Side chain by side chain: a minibinder for rice Dicer homolog 1

The target is a double-stranded RNA-binding (DRBM) domain of endoribonuclease Dicer homolog 1 from rice, Oryza sativa subsp. japonica.

Target sequence: FTRQTLNDICLRRQWPMPQYRCVNEGGPAHAKRFVYSVRVNTSDRGWTDECIGEPMPSVKKAKDSAAVLLLELLNR

The site includes a largely nonpolar patch, where target residues Asn7, Cys10 and Leu11 on a helix meet a loop running from Gln14 to Pro18. Charged target residues, among them Arg3, Glu25, Lys32 and Lys60, lie further along the site. The binder has 83 residues and faces this surface mainly with its second helix.

Starting design: SQREITGLTILIRALQRRHRRLQQQLRDQRYHARRARAAAGGVSDAEDDALQKEVDRLDSLVEQADWAVKFNSHILERAIAAQ

Computed backbone of the complex, before any changes:
């Protein structure tokens, strides 16, 4: 849901799609951890700082974790 | 302009077809991965990683295709309203 909320904000503002990046991937096969970051390119100020999420057991969860932080940044 | 509206309509239809194709590819890959993981003997760590990476890749492409449809649909709506 969090990625969807961030996407909706960007669509409404006509910003490009949020950019996700894999910061780290590791751990043993049965306990893989992923860390993703996200940033958005605003029309007036360019790229935000990257928001780095928590280590998560899947790529989707890692992206959602980062999106929460970026949403908090955009709501300030 | 009507030329812009016609162009966007054609583009959006193509993007919608691509989105549907990718959704089917993702469903097929998920089914493939489920069957490989459930097979007797399972899969190696390397094969499991490769299966999951392909699912994640297709999932990202589906999200991008969905975005492309929505983004261009907003542009079309504005072009129609401006006539």
């Amino acid at each position: 849901f969090t990625r969807q909320t961030l996407n909706d904000i960007c669509l409404r503002r006509q910003w490009p799609m949020p950019q996700y990046r894999c910061v780290n991937e590791g751990g043993p096969a049965h306990a893989k951890r992923f860390v993703y970051s996200v940033r958005v390119n605003t029309s007036d100020r360019g790229w935000t700082d990257e928001c780095i999420g928590e280590p998560m057991p899947s790529v989707k969860k890692a992206k959602d974790s980062a999106a929460v932080l970026l949403l908090e940044l955009l709501n300030r | 302009s009507q030329r812009e509206i016609t162009g966007l309509t054609i583009l959006i239809r193509a993007l919608q077809r691509r989105h549907r194709r990718l959704q089917q590819q993702l469903r097929d890959q998920r089914y493939h991965a489920r069957r490989a993981r459930a097979a007797a003997g399972g899969v190696s760590d390397a094969e499991d990683d490769a299966l999951q990476k392909e699912v994640d890749r297709l999932d990202s492409l589906v999200e991008q295709a969905d975005w492309a449809v929505k983004f261009n649909s907003h542009i079309l709506e504005r072009a129609i309203a401006a006539q």

All structures and binding effects described here are computed predictions, and none has been measured. Each step mutates the working design, meaning the best binder so far, and is compared with it.

Step 1. What does Trp67Phe do? The binder's Trp67, on the second helix, rests against target Asn7, Cys10, Leu11, Pro16, Met17 and Pro18.

Result: Predicted affinity falls sharply, and the binder can no longer be placed reliably. The smaller ring may cover too little of the patch to anchor this design.

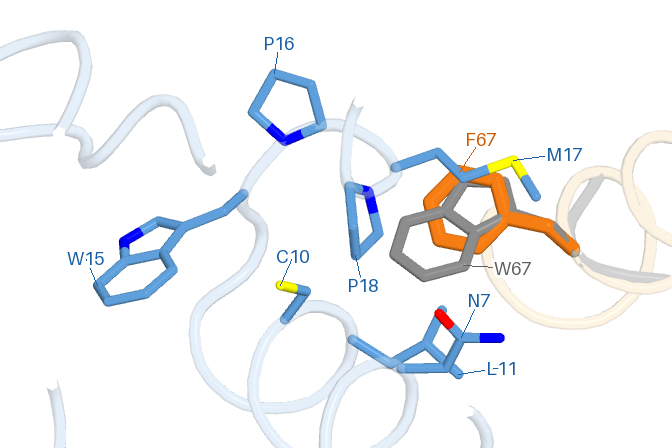
Trp67Phe overlaid on the earlier pose, with the old side chain gray, the new one orange, and target residues including Leu11 and Met17 blue. Here and below, any dashes link polar atoms that lie close in one sampled model; some don't hold up in repeat predictions, and the text doesn't count them.

Step 2. How does Lys70Asn fare? One turn further along the binder helix, Lys70 leans on target Leu11.

Result: The variant scores below the working design. Asn70 still meets Leu11, but binder Asp56 loses touch with target Val59. Lysine's long carbon chain probably suits a leucine neighbor better than a short polar amide does.

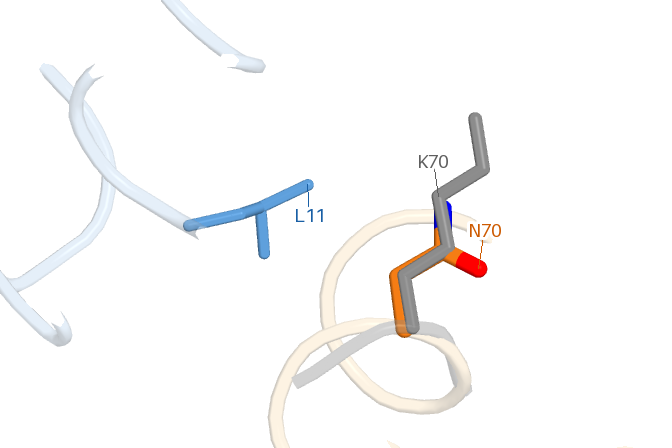
Lys70Asn beside target Leu11.

Step 3. What about His74Ile? Another turn along, the binder's His74 also lies against target Leu11.

Result: The modelled interface improves, and Ile74 joins the working design. It keeps the Leu11 contact, likely as a better hydrophobic match than histidine. Elsewhere, binder Lys53 comes close to the similarly charged target Lys32.

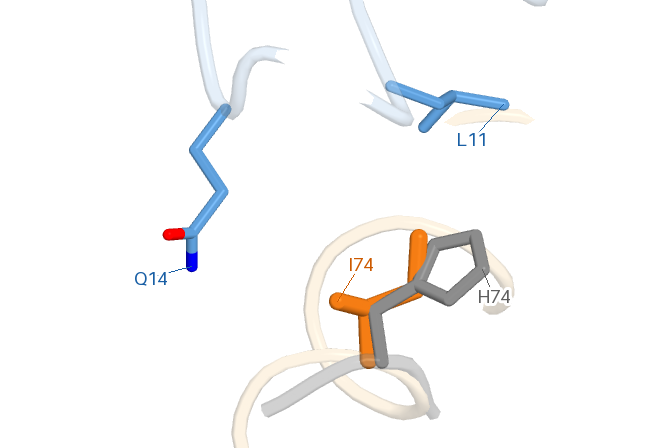
His74Ile with target Leu11 and Gln14.

Step 4. With Ile74 in place, what does Trp67Phe do? The binder's tryptophan still spans the target's helix and loop.

Result: The variant is far inferior by the score and has no dependable pose. Ile74 apparently cannot make up for what the tryptophan supplies.

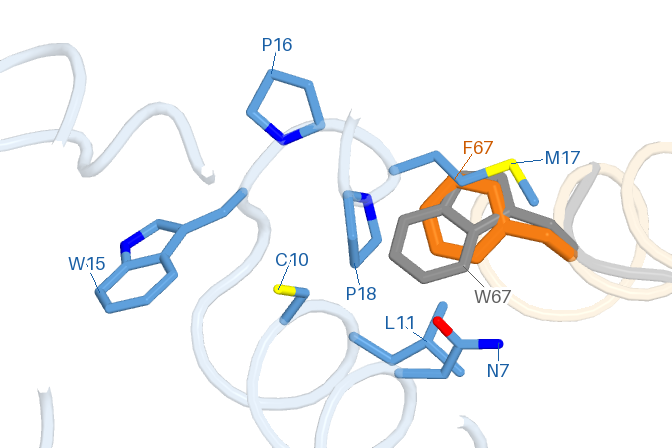
Trp67Phe overlaid on the earlier pose, near target Leu11, Pro16 and Met17.

Step 5. What follows from Gln64Ser? Binder Gln64, a turn before position 67, sits against Met17 in the target loop.

Result: Predicted affinity falls steeply, leaving the binder's placement uncertain. Serine may be too short to reach the methionine.

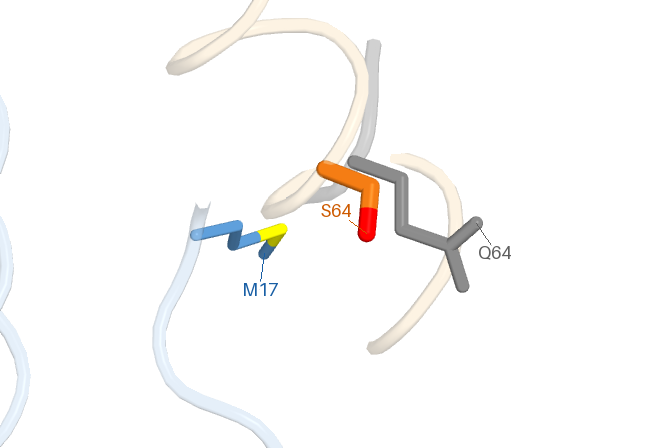
Gln64Ser overlaid on the earlier pose, next to target Met17.

Step 6. How do Arg30Lys and Trp67Phe work together? Arg30, on the binder's first helix, is near the positive charge of target Lys60, while Trp67 covers the nonpolar patch.

Result: The pair scores far below the working design, with no trustworthy model of the complex. Trp67Phe alone does the same, so this says little about Lys30.

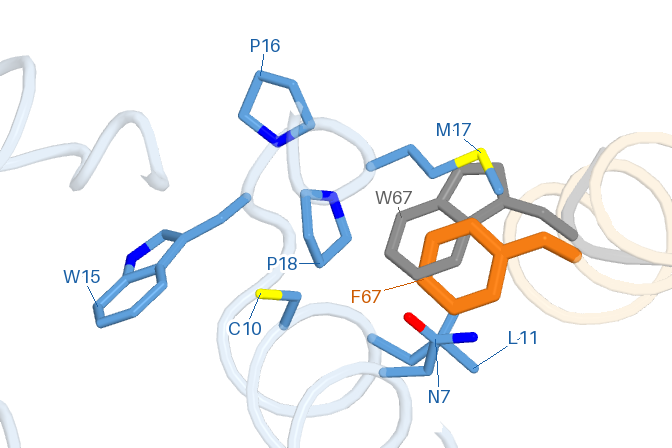
Trp67Phe from this pair, overlaid on the earlier pose by target Cys10, Leu11 and Met17.

Step 7. How do Ser60Ala and Trp67Tyr work together? On the binder's second helix, Ser60 only grazes target Lys63, and Trp67 lies across the patch from Asn7 to Pro18.

Result: Predicted affinity rises, and both mutations are kept. Ala60 stays at the fringe of Lys63. Tyr67 retains the ring's contacts except Pro18 and adds hydrogen bonds to the target backbone at Leu11 and Trp15. Those bonds are a plausible source of the gain, although this step cannot separate the two mutations.

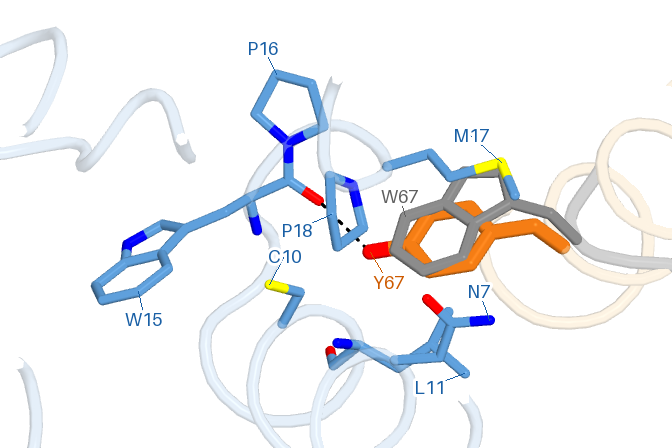
Trp67Tyr among target residues including Leu11, Trp15 and Pro18.

Step 8. What does Tyr67Phe do? It removes only the hydroxyl through which binder Tyr67 bonds to the target backbone.

Result: The modelled interface deteriorates badly, and no reliable pose emerges. In this version of the binder, the hydroxyl seems important for holding the ring in place.

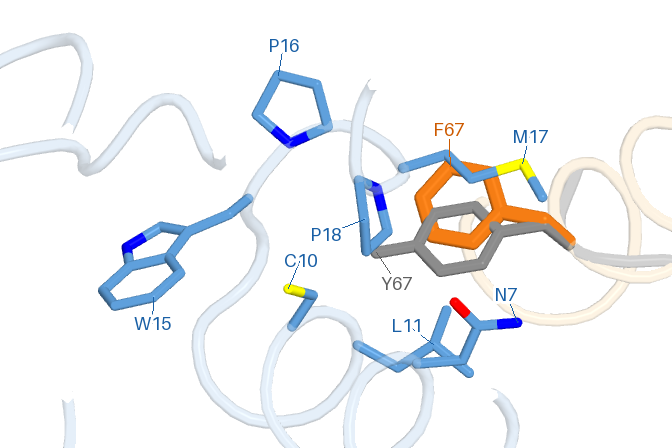
Tyr67Phe overlaid on the earlier pose, near target Leu11 and Trp15.

Step 9. How does Asp59Ser fare? Asp59, on the binder's second helix, forms a salt bridge with target Lys60.

Result: The variant scores far below the working design and cannot be positioned with confidence. The likely cause is that neutral serine cannot replace the charge pairing.

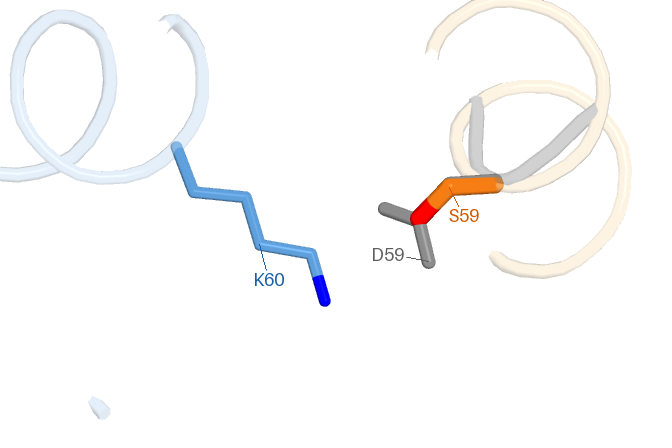
Asp59Ser overlaid on the earlier pose, facing target Lys60.

Step 10. What comes of Ile75Lys? Toward the end of the binder's second helix, Ile75 makes only glancing contact with target Gln14.

Result: The variant is superior by the score and becomes the working design. Lys75 itself hardly meets Gln14, but its neighbors' contacts shift. Binder Phe71 gains a backbone hydrogen bond to Gln14, Ile74 now rests against that residue, and Arg78 leaves it to bond with the backbone of target Arg12. The benefit may therefore be indirect, through a better seating of this end of the helix.

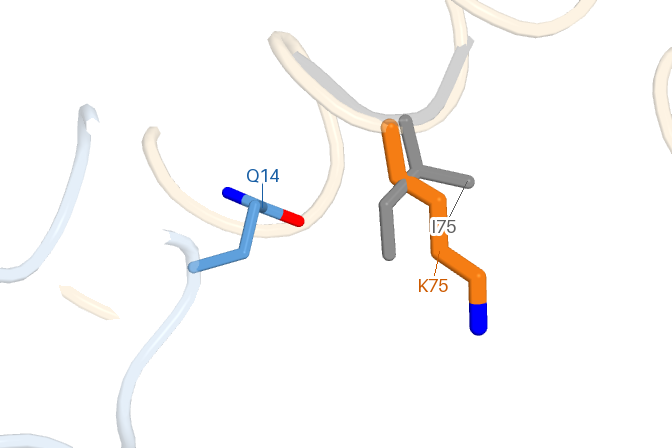
Ile75Lys near target Gln14.

Step 11. What happens with Arg30Lys plus Tyr67Phe? Binder Arg30 is still close to target Lys60, and Tyr67 bonds to the backbone of target Leu11 and Trp15.

Result: Predicted affinity is about unchanged, and neither mutation is kept. Lys30 has no lasting target contact, while Phe67 holds the patch without the hydrogen bonds. Either Lys30 compensates, or the design carrying Lys75 depends less on the hydroxyl.

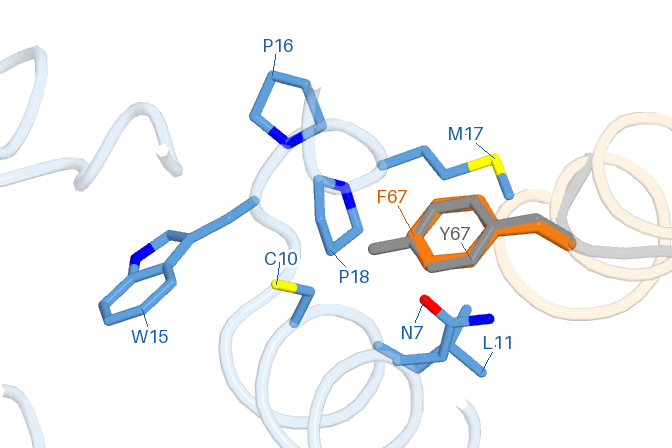
Tyr67Phe from this pair, with target Leu11, Trp15 and Met17.

Step 12. What do Val69Ile and Ala82Gln do? Both positions are on the binder's second helix, and neither consistently touches the target.

Result: The variant scores about level with the working design, which stays as it is. The new side chains also stay clear of the target, probably explaining the lack of effect.

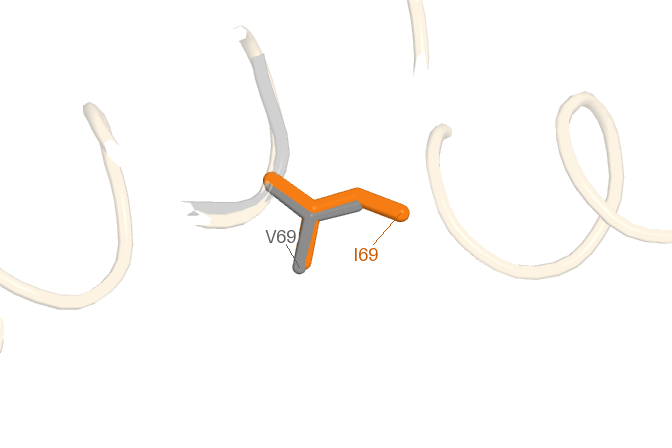
Val69Ile, with no target residue near enough to draw.

Step 13. What about Leu22Phe with Tyr67Phe? Leu22, on the binder's first helix, has no regular target partner, whereas Tyr67 both covers the patch and bonds to its backbone.

Result: The modelled interface is about as good as before, and the pair is set aside. Phe22 does not engage the target, and Phe67 keeps the ring's packing. Phenylalanine is thus tolerated without Lys30.

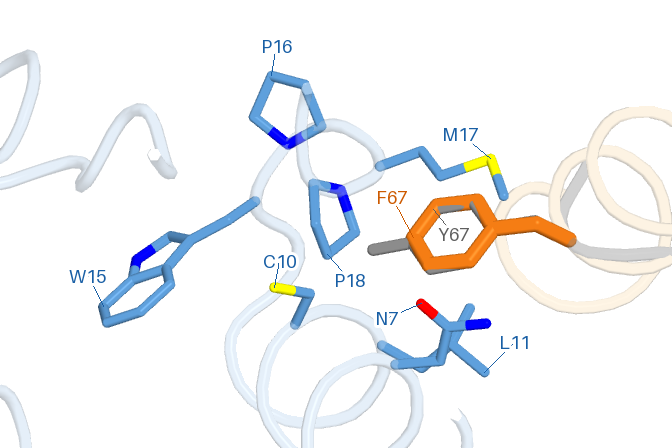
Tyr67Phe from this pair, beside target Cys10, Leu11 and Pro16.

Step 14. How does Asp56Val fare? Asp56, on the binder's second helix, lies against target Val59.

Result: Predicted affinity holds roughly steady, so Asp56 stays. Val56 meets the same valine, and binder Gln52 gains contact with target Phe34 while binder Asp45 loses target Ala29. These changes may offset one another.

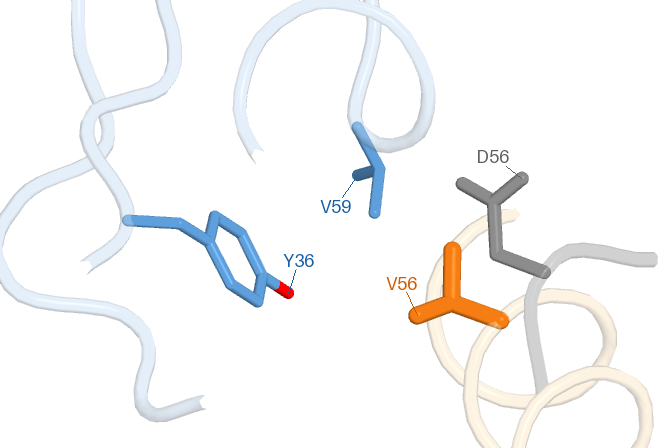
Asp56Val with target Tyr36 and Val59.

Step 15. What follows from Asp59Trp and Ile74Ser? Binder Asp59 pairs with target Lys60, and Ile74 touches target Leu11 and Gln14.

Result: The variant is far inferior by the score, with no convincing placement on the target. It gives up both a salt bridge and a hydrophobic side chain. Step 9 suggests that losing Asp59 could be enough, but the share of each mutation is unknown.

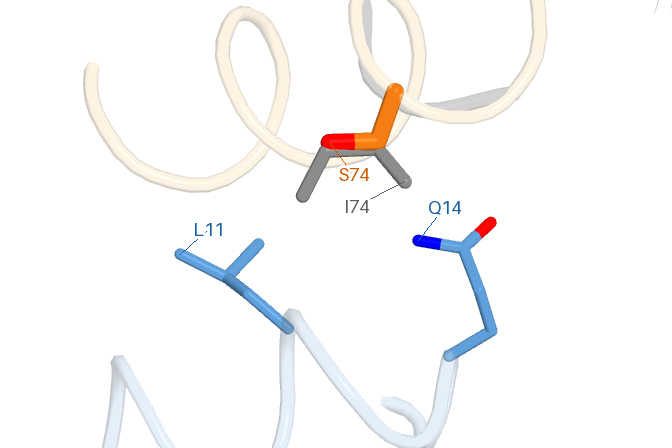
Ile74Ser overlaid on the earlier pose, by target Leu11 and Gln14.

Step 16. What does Tyr67Phe do alone, now that Lys75 is present? The binder's tyrosine bonds to the backbone of target Leu11 and Trp15.

Result: The variant scores about the same as the working design, and Tyr67 is retained. Phe67 contacts target Asn7, Cys10, Leu11, Pro16 and Met17. Only Ile75Lys distinguishes this variant from that of step 8, so the contacts gained around target Gln14 may make the hydroxyl dispensable.

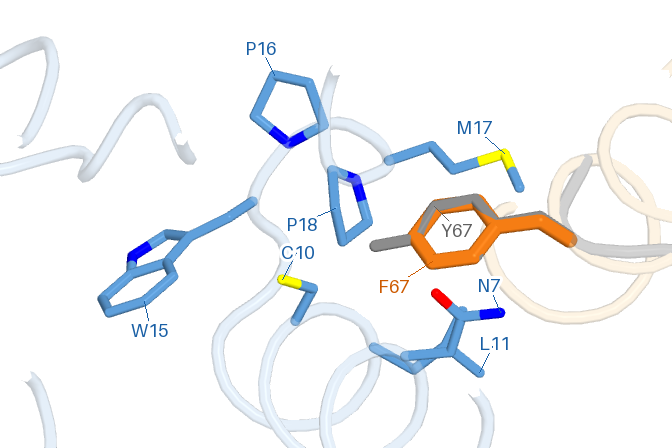
Tyr67Phe amid target Asn7, Leu11, Trp15 and Met17.

Step 17. How do Tyr67Leu and Ile74Met fare? Binder Tyr67 occupies the nonpolar patch, and Ile74 sits against target Leu11 and Gln14.

Result: The modelled interface deteriorates greatly, and the pose becomes uncertain. Since phenylalanine is tolerated here, losing the broad aromatic ring is a reasonable suspect, though Met74 may contribute.

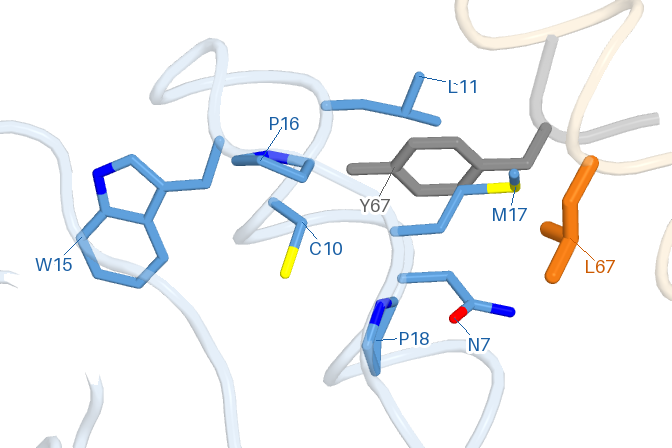
Tyr67Leu with target Leu11, Pro16 and Met17.

Step 18. What does Ala60Gln do? The binder's Ala60 only brushes target Lys63.

Result: Predicted affinity is essentially unchanged, and Ala60 stays. Gln60 forms a hydrogen bond to Lys63, but such a bond may gain little over those both side chains can make with water.

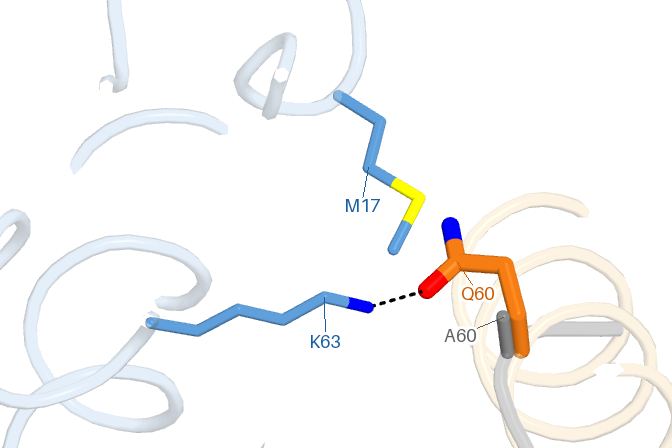
Ala60Gln with target Met17 and Lys63.

The best design overall is the one from step 10, carrying Ser60Ala, Trp67Tyr, His74Ile and Ile75Lys. It scores far above the start, and its interface is predicted with confidence.

Final design: SQREITGLTILIRALQRRHRRLQQQLRDQRYHARRARAAAGGVSDAEDDALQKEVDRLDALVEQADYAVKFNSIKLERAIAAQ

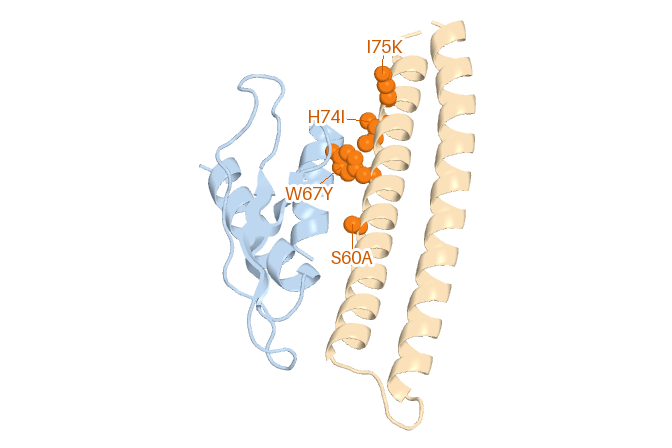
The whole final complex, with the target pale blue, the binder pale orange, and side chains that differ from the start as orange spheres.

For this target, the predictions favor a helix that sets an aromatic ring at binder position 67 against target Asn7, Cys10, Leu11, Pro16 and Met17. Tyrosine is the most dependable choice and also bonds to the target backbone, while phenylalanine matches it only in designs carrying Lys75. Around that ring, the models prefer side chains with reach or nonpolar surface: Gln64 against target Met17, and Lys70 and Ile74 against target Leu11. Lysine is favored over isoleucine at 75, with binder Phe71 and Arg78 engaging target Gln14 and Arg12.

The predictions also favor keeping binder Asp59 opposite target Lys60. The salt bridges from binder Glu63, Asp49 and Lys53 to target Arg3, Lys32 and Glu25, respectively, persist but are not tested. The changes to avoid are short polar residues at 59, 64 or 70 and, on the weaker evidence of paired mutations, tryptophan at 59, serine at 74 and a nonaromatic residue at 67.